# Designing a minibinder against a methyltransferase DNA binding domain protein

The target is the methylated-DNA-[protein]-cysteine S-methyltransferase DNA binding domain-containing protein from Planctomycetaceae.

Target sequence: MASTRAPAVAEVLWELKRADKLATYCNIATRAGFSAGANGRAMITCMKTIRRDWPHLQWWRAIRDDRTVLAGEHAEELEEWGATITPSEEDRVLVEFDEETKLMIWNEDGSQELANASDDDSEDNDEGGEEE

Starting binder sequence: SLAGMSPDERAEFEALRRLSRLNIDDAAEAIEKGRFSEAVRRELRRMREELKRLFAENRFDDFKRVLREFYELIERQ

In silico complex, binder last:
Amino acid sequence: MASTRAPAVAEVLWELKRADKLATYCNIATRAGFSAGANGRAMITCMKTIRRDWPHLQWWRAIRDDRTVLAGEHAEELEEWGATITPSEEDRVLVEFDEETKLMIWNEDGSQELANASDDDSEDNDEGGEEE
Amino acid sequence: SLAGMSPDERAEFEALRRLSRLNIDDAAEAIEKGRFSEAVRRELRRMREELKRLFAENRFDDFKRVLREFYELIERQ
Repeated sequence: MASTRAPAVAEVLWELKRADKLATYCNIATRAGFSAGANGRAMITCMKTIRRDWPHLQWWRAIRDDRTVLAGEHAEELEEWGATITPSEEDRVLVEFDEETKLMIWNEDGSQELANASDDDSEDNDEGGEEE
Repeated sequence: SLAGMSPDERAEFEALRRLSRLNIDDAAEAIEKGRFSEAVRRELRRMREELKRLFAENRFDDFKRVLREFYELIERQ
């Protein structure tokens, strides 16, 4: 019954704080051991839990894969941190920042063999683990 | 799994302990760096001592509740 997704995401947010970097929903979820799901739905759920239970964590370091966030508090935190905020569709804004130095990348991006194998080689991705 | 915990329960327990420890440290910084009246600062310190006690007792639900109250008090200043 115990859910480990939100606590795992919270630990990744602490990694980001120490590195002073941002990360995308997909990469955070992968780092935390799960899939962000369609349109990042699983991550959105985790972030709601984190903001409720751990309100002081720097949740704003997680951004959508297309580099957008909701206008308002999320955008304000990123702008204060140093990102450039540009209006986008509806209530979303585009987050521009120095991705070369400030985007956190775990082995997902550069490690073709292990990253690909990690998607299917981890003990968690056994043939029998399709019940979900 | 000294307490008979499953691997999943053990992982959640360890994650909550790590997060709680970090929150206790963050609370100390918030008290020290904030601008509060003496009465509010005293109350925040009392809450942090309660957080430390709840952490030592592994009472995570109560810990989260007190932590929320702690930051709500800060927000109302």

All structures and binding outcomes here are computational predictions, with no experimental measurements behind them.

## The binder's first helix, opposite target Glu11 and Trp14

Hypothetically, would L22M make this binder worse at binding the target or better? Neither, by prediction. Binder Leu22 rests against target Trp14, and methionine keeps that contact while also reaching target Glu11. One hydrophobic side chain seems to serve about as well as the other, and the starting design remains the parent sequence.

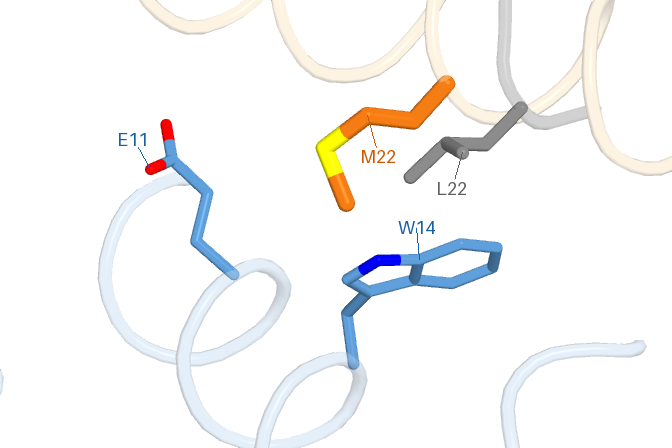
L22M beside target Glu11 and Trp14, with the old side chain in gray, the new one in orange and target residues in blue. The close-ups each come from a single predicted structure, whose polar contacts are dashed; only those that persist from model to model count as bonds in the text.

Does L19F+D26L improve complementarity at the interface? No, predicted binding worsens. Binder Leu19 nestles among target Pro7, Ala10 and Trp54, while binder Asp26 touches target Trp14 and forms a salt bridge with target Lys17. The mutant cannot be placed reliably on the target. The bulkier ring, the lost charge pair or both could be responsible, and neither substitution is kept.

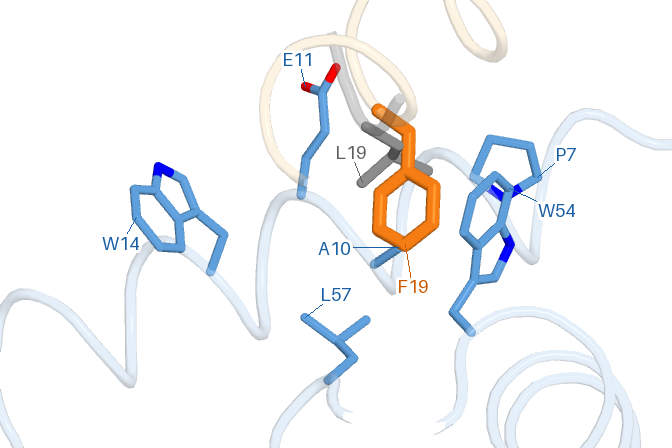
L19F among target Pro7, Ala10, Glu11, Trp14, Trp54 and Leu57.

What does R18M do to the binder's affinity for the target? It lowers the computed affinity. Binder Arg18 makes a salt bridge with target Glu11, and with methionine there the binding arrangement becomes uncertain. Methionine offers much of arginine's length without its charge, which suggests that the charge matters. Arg18 stays.

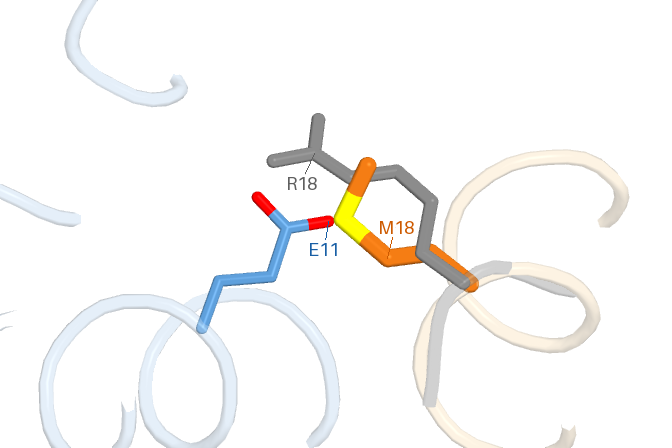
R18M with target Glu11.

Would R18E+S20A make binding worse or better? Worse, in the model. Binder position 18 now presents a negative charge where arginine pairs with target Glu11, while binder Ser20 only grazes target Trp54 to begin with. No dependable complex emerges. Repulsion between the glutamates is plausible, although the effect of S20A cannot be separated out. The parent sequence is unchanged.

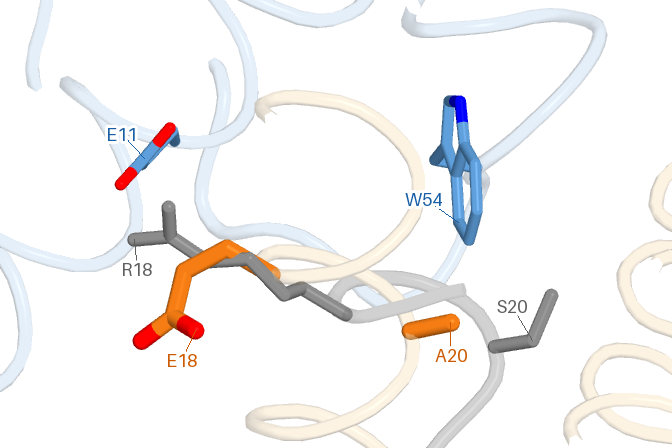
R18E+S20A with target Glu11 and Trp54.

## Around target Asp53 and Trp54

Does K64A improve the fit to the target? No, modelled binding worsens. Lys64, on the binder's third helix, lies against target Asp53 and Trp54 and forms a salt bridge with the aspartate. The mutant has no well-defined placement, probably because alanine supplies neither lysine's charged tip nor its long hydrocarbon stem. Lys64 is retained.

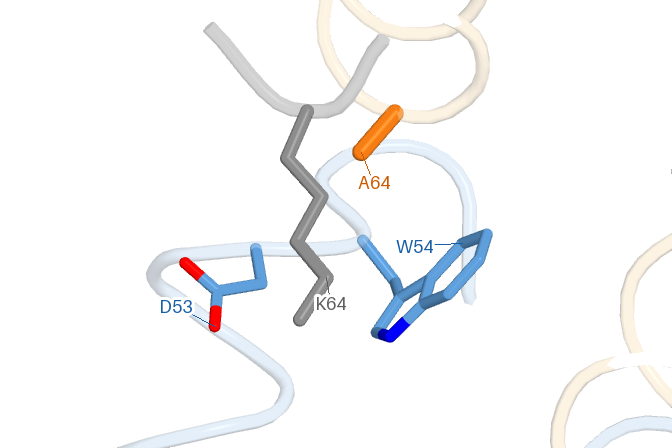
K64A with target Asp53 and Trp54.

What does D26P+K64E do to affinity? It is predicted to lower it. The parent's salt bridges from binder Asp26 to target Lys17 and from binder Lys64 to target Asp53 can no longer form, and the mutant's contacts are uncertain. Proline may also distort the first helix, and glutamate may repel target Asp53. The pair is discarded without showing which does more harm.

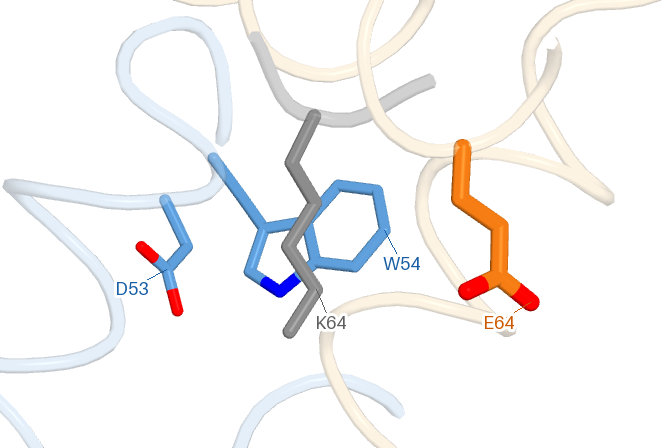
K64E near target Asp53 and Trp54, with the mutant laid onto the earlier design's pose.

Would A15M+K64H make this a worse binder or a better one? Worse, according to the prediction. Binder Ala15, on the first helix, touches target Pro7, where methionine might be too large. At binder position 64, histidine is shorter than lysine and mostly neutral, making it a poorer partner for target Asp53. Both explanations are tentative, since the mutant yields no trustworthy complex. The parent sequence stands.

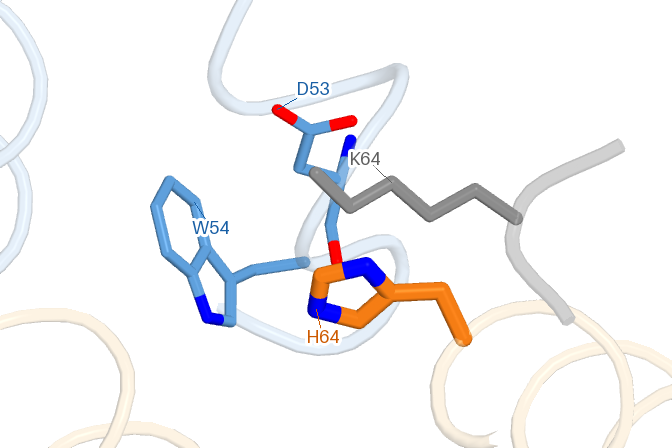
K64H with target Asp53 and Trp54.

Does L19Y+R68Q improve complementarity? No, binding is expected to worsen. Tyrosine brings a large ring and a hydroxyl to binder Leu19's nonpolar site among target Pro7, Ala10 and Trp54. On the third helix, glutamine may fall short of the hydrogen bond that binder Arg68 gives to the backbone of target Arg52. The mutant's position is unresolved and either change could be at fault, so both are left behind.

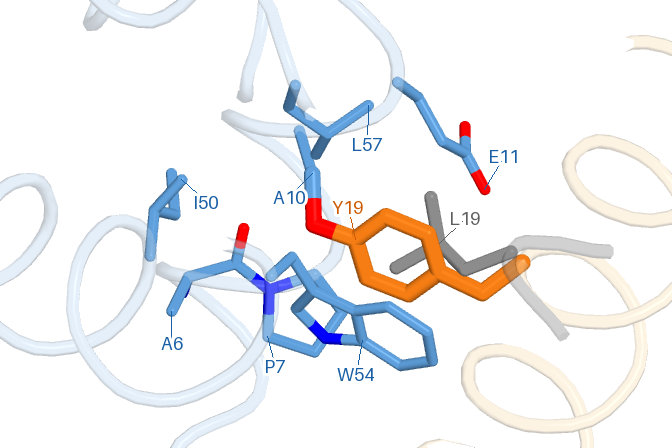
L19Y among target residues including Pro7, Ala10, Ile50, Trp54 and Leu57.

What does K64P do to affinity? Computed affinity falls. Proline cannot reproduce binder Lys64's salt bridge to target Asp53, and again no convincing complex forms. It may disrupt the helix too, but helix-friendly alanine also fares worse here, so losing lysine may be explanation enough. The parent sequence carries on.

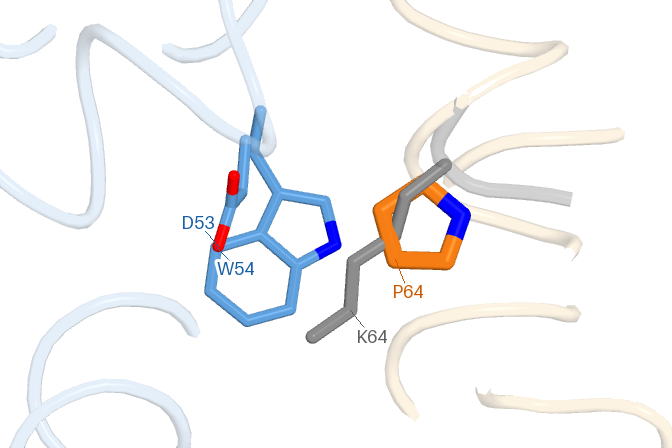
K64P with target Asp53 and Trp54.

## Around target Pro7

Hypothetically, would A15S+L22N make binding worse or better? Better, by prediction. Where binder Ala15 simply touches target Pro7, serine makes hydrogen bonds to target Glu11 and to the backbone of target Pro7 and Ala8. Binder Asn22 keeps leucine's contact with target Trp14. Elsewhere, binder Leu16 gains contact with target Pro7, and binder Phe63 loses contact with target Trp54.

A hydroxyl that adds hydrogen bonds with little bulk is an appealing explanation, but neither substitution is tested alone. Both enter the parent sequence.

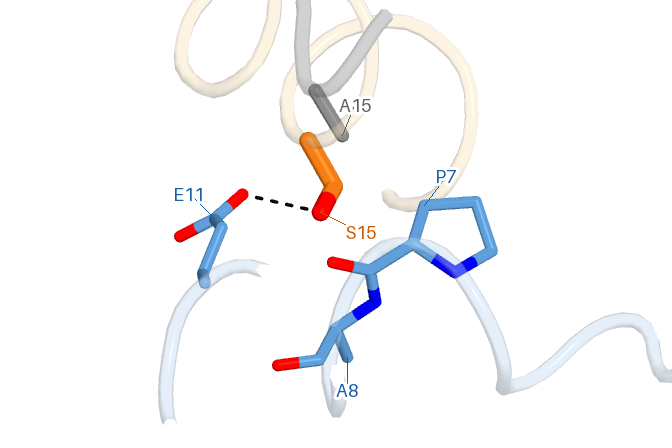
A15S with target Pro7, Ala8 and Glu11.

Does L16M improve the fit at the interface? No, predicted binding worsens. Binder Leu16 now leans on target Pro7, and methionine touches both that residue and target Trp54. These contacts do not explain the decline, a reminder that reaching more of the target need not help. Leu16 stays.

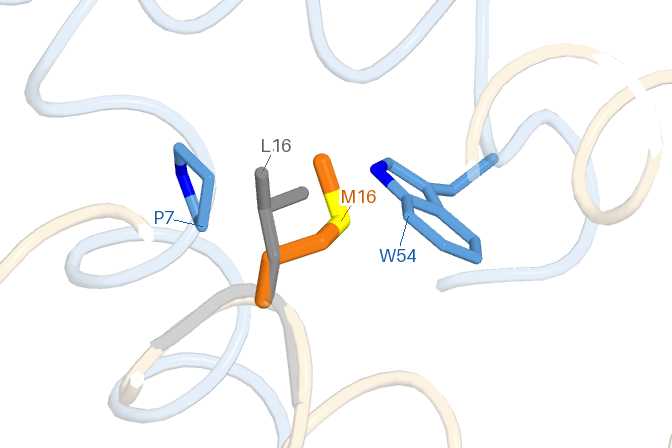
L16M near target Pro7 and Trp54, with the old binder laid onto the new pose.

## The binder's third helix

What does L67G do to the binder's affinity? It raises the modelled affinity. Binder Leu67 sits against target His56, whereas glycine only brushes target Pro55. On the first helix, binder Leu19 gains contact with target Pro7, and binder Asn23 and Asp26 settle against target His56. However, Asn23 loses its hydrogen bond to that histidine, and binder Arg18 loses its packing against target Glu11.

Glycine usually costs helix stability, but removing the leucine may let the first helix sit more favorably. L67G joins the parent sequence.

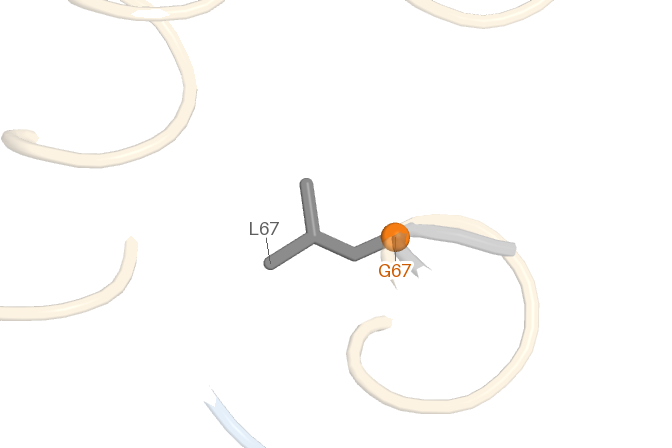
L67G, with the old binder laid onto the new pose and no target residue close enough to draw.

Would I74V make binding worse or better? Better, in the computation. Neither isoleucine nor the smaller valine at binder position 74 has a lasting contact with the target, so the interface offers no direct explanation. The substitution is carried forward.

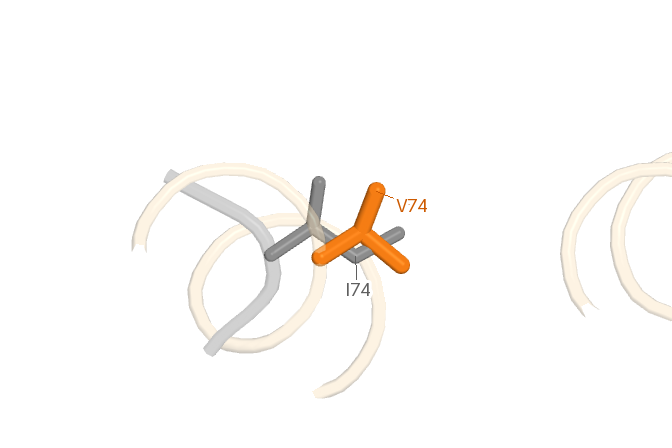
I74V, with no target residue near enough to be shown.

Does K64I improve complementarity with the target? No, predicted binding becomes far worse. Isoleucine at binder position 64 still touches target Asp53 and Trp54, but the salt bridge is gone. Meanwhile, a hydrogen bond to target His56 passes from binder Asn22 to binder Asn23, and binder Arg18 regains packing against target Glu11.

Because the packing at position 64 survives, the missing charge is the likeliest cause, a reading consistent with every other replacement tried there. The parent sequence keeps its lysine.

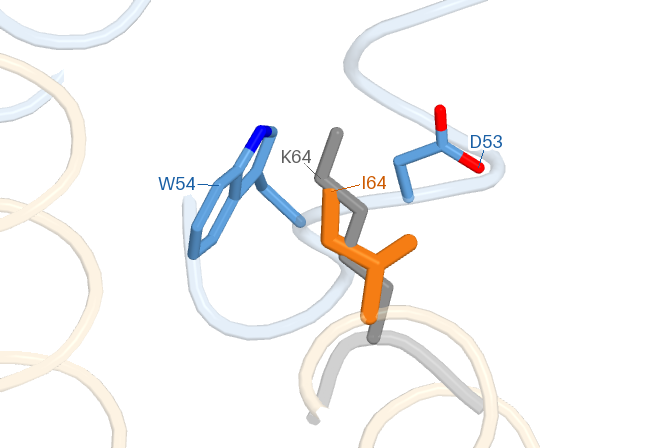
K64I with target Asp53 and Trp54.

## The binder's first helix, from target Ser3 to His56

What does E12K do to affinity? It lowers the expected affinity. Binder Glu12 makes only glancing contact with target Ser3, Thr4 and Pro7. Lysine hydrogen-bonds to the backbone of target Ser3 and lies against target Pro7. These closer contacts leave the loss unexplained, and Glu12 is retained.

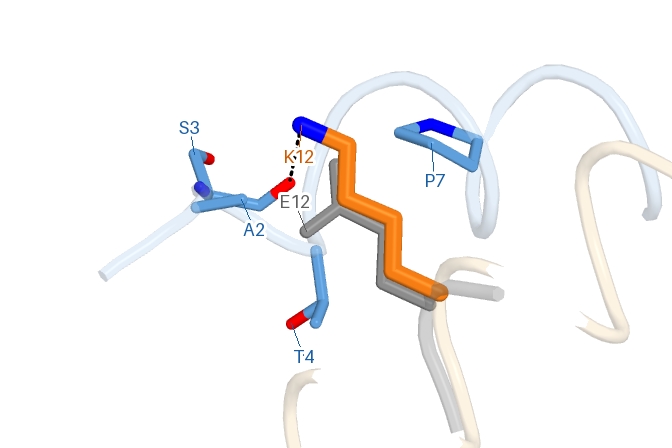
E12K with target Ala2, Ser3, Thr4 and Pro7.

Hypothetically, would N23L make this binder worse or better? It is predicted to bind better. Binder Asn23 touches target His56 but, in this parent sequence, no longer hydrogen-bonds to it. Leucine contacts both target His56 and Trp54, while binder Lys64 gives up its contact with that tryptophan. A nonpolar side chain of similar size probably suits these aromatic rings better than an amide does. N23L is kept.

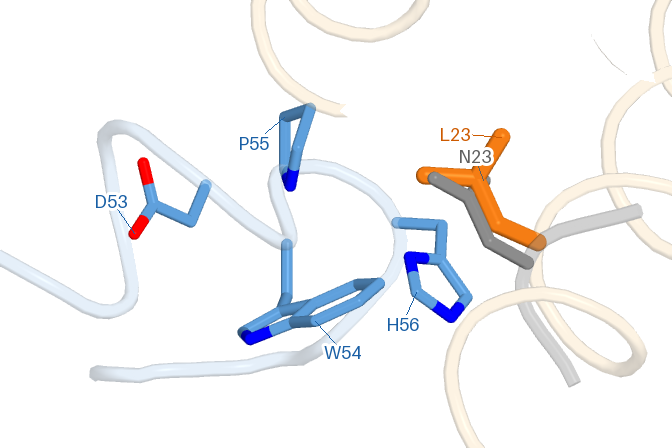
N23L with target Asp53, Trp54, Pro55 and His56.

## The whole interface

The best design carries A15S+L22N+N23L+L67G+I74V. It is predicted to bind far better than the starting design, and its interface is modelled with confidence.

Final binder sequence: SLAGMSPDERAEFESLRRLSRNLIDDAAEAIEKGRFSEAVRRELRRMREELKRLFAENRFDDFKRVGREFYELVERQ

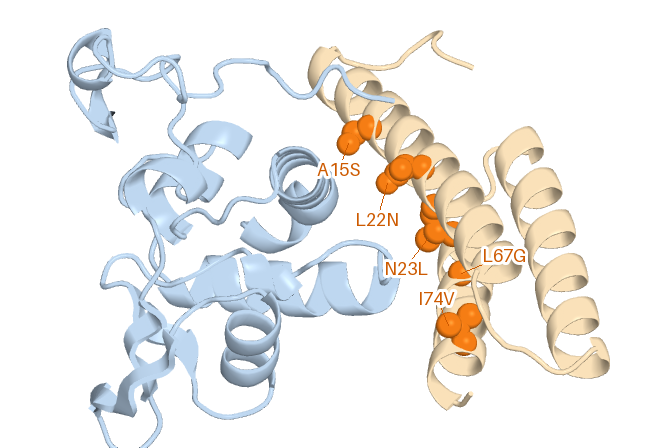
The final complex, with the target in pale blue, the binder in pale orange and the side chains that differ from the start as orange spheres.

The predictions favor a hydrophobic center flanked by matched charges. Binder Leu16, Leu19, Leu23 and Phe63 gather around target Trp54, and the first two also cover target Pro7. Salt bridges join binder Arg18, Asp26 and Lys64 to target Glu11, Lys17 and Asp53, respectively. The case for a long, positive side chain is strongest at binder position 64, followed by 18. Support for Asp26 is weaker because it is never changed alone.

The favored binder also has small polar side chains at Ser15 and Asn22, which hydrogen-bond to target Glu11 and His56, respectively. Binder Tyr71 lies against target Pro55 and His56, though no alternative is tested. Less bulk is preferred at binder positions 67 and 74, where glycine and valine outperform the original residues.

The predictions argue against removing or reversing the positive charges at binder positions 18 and 64, and against methionine at 16 or lysine at 12 despite their added contacts. Aromatic rings at binder position 19 also look unpromising, although they appear only in double mutants, so leucine remains the favored choice there.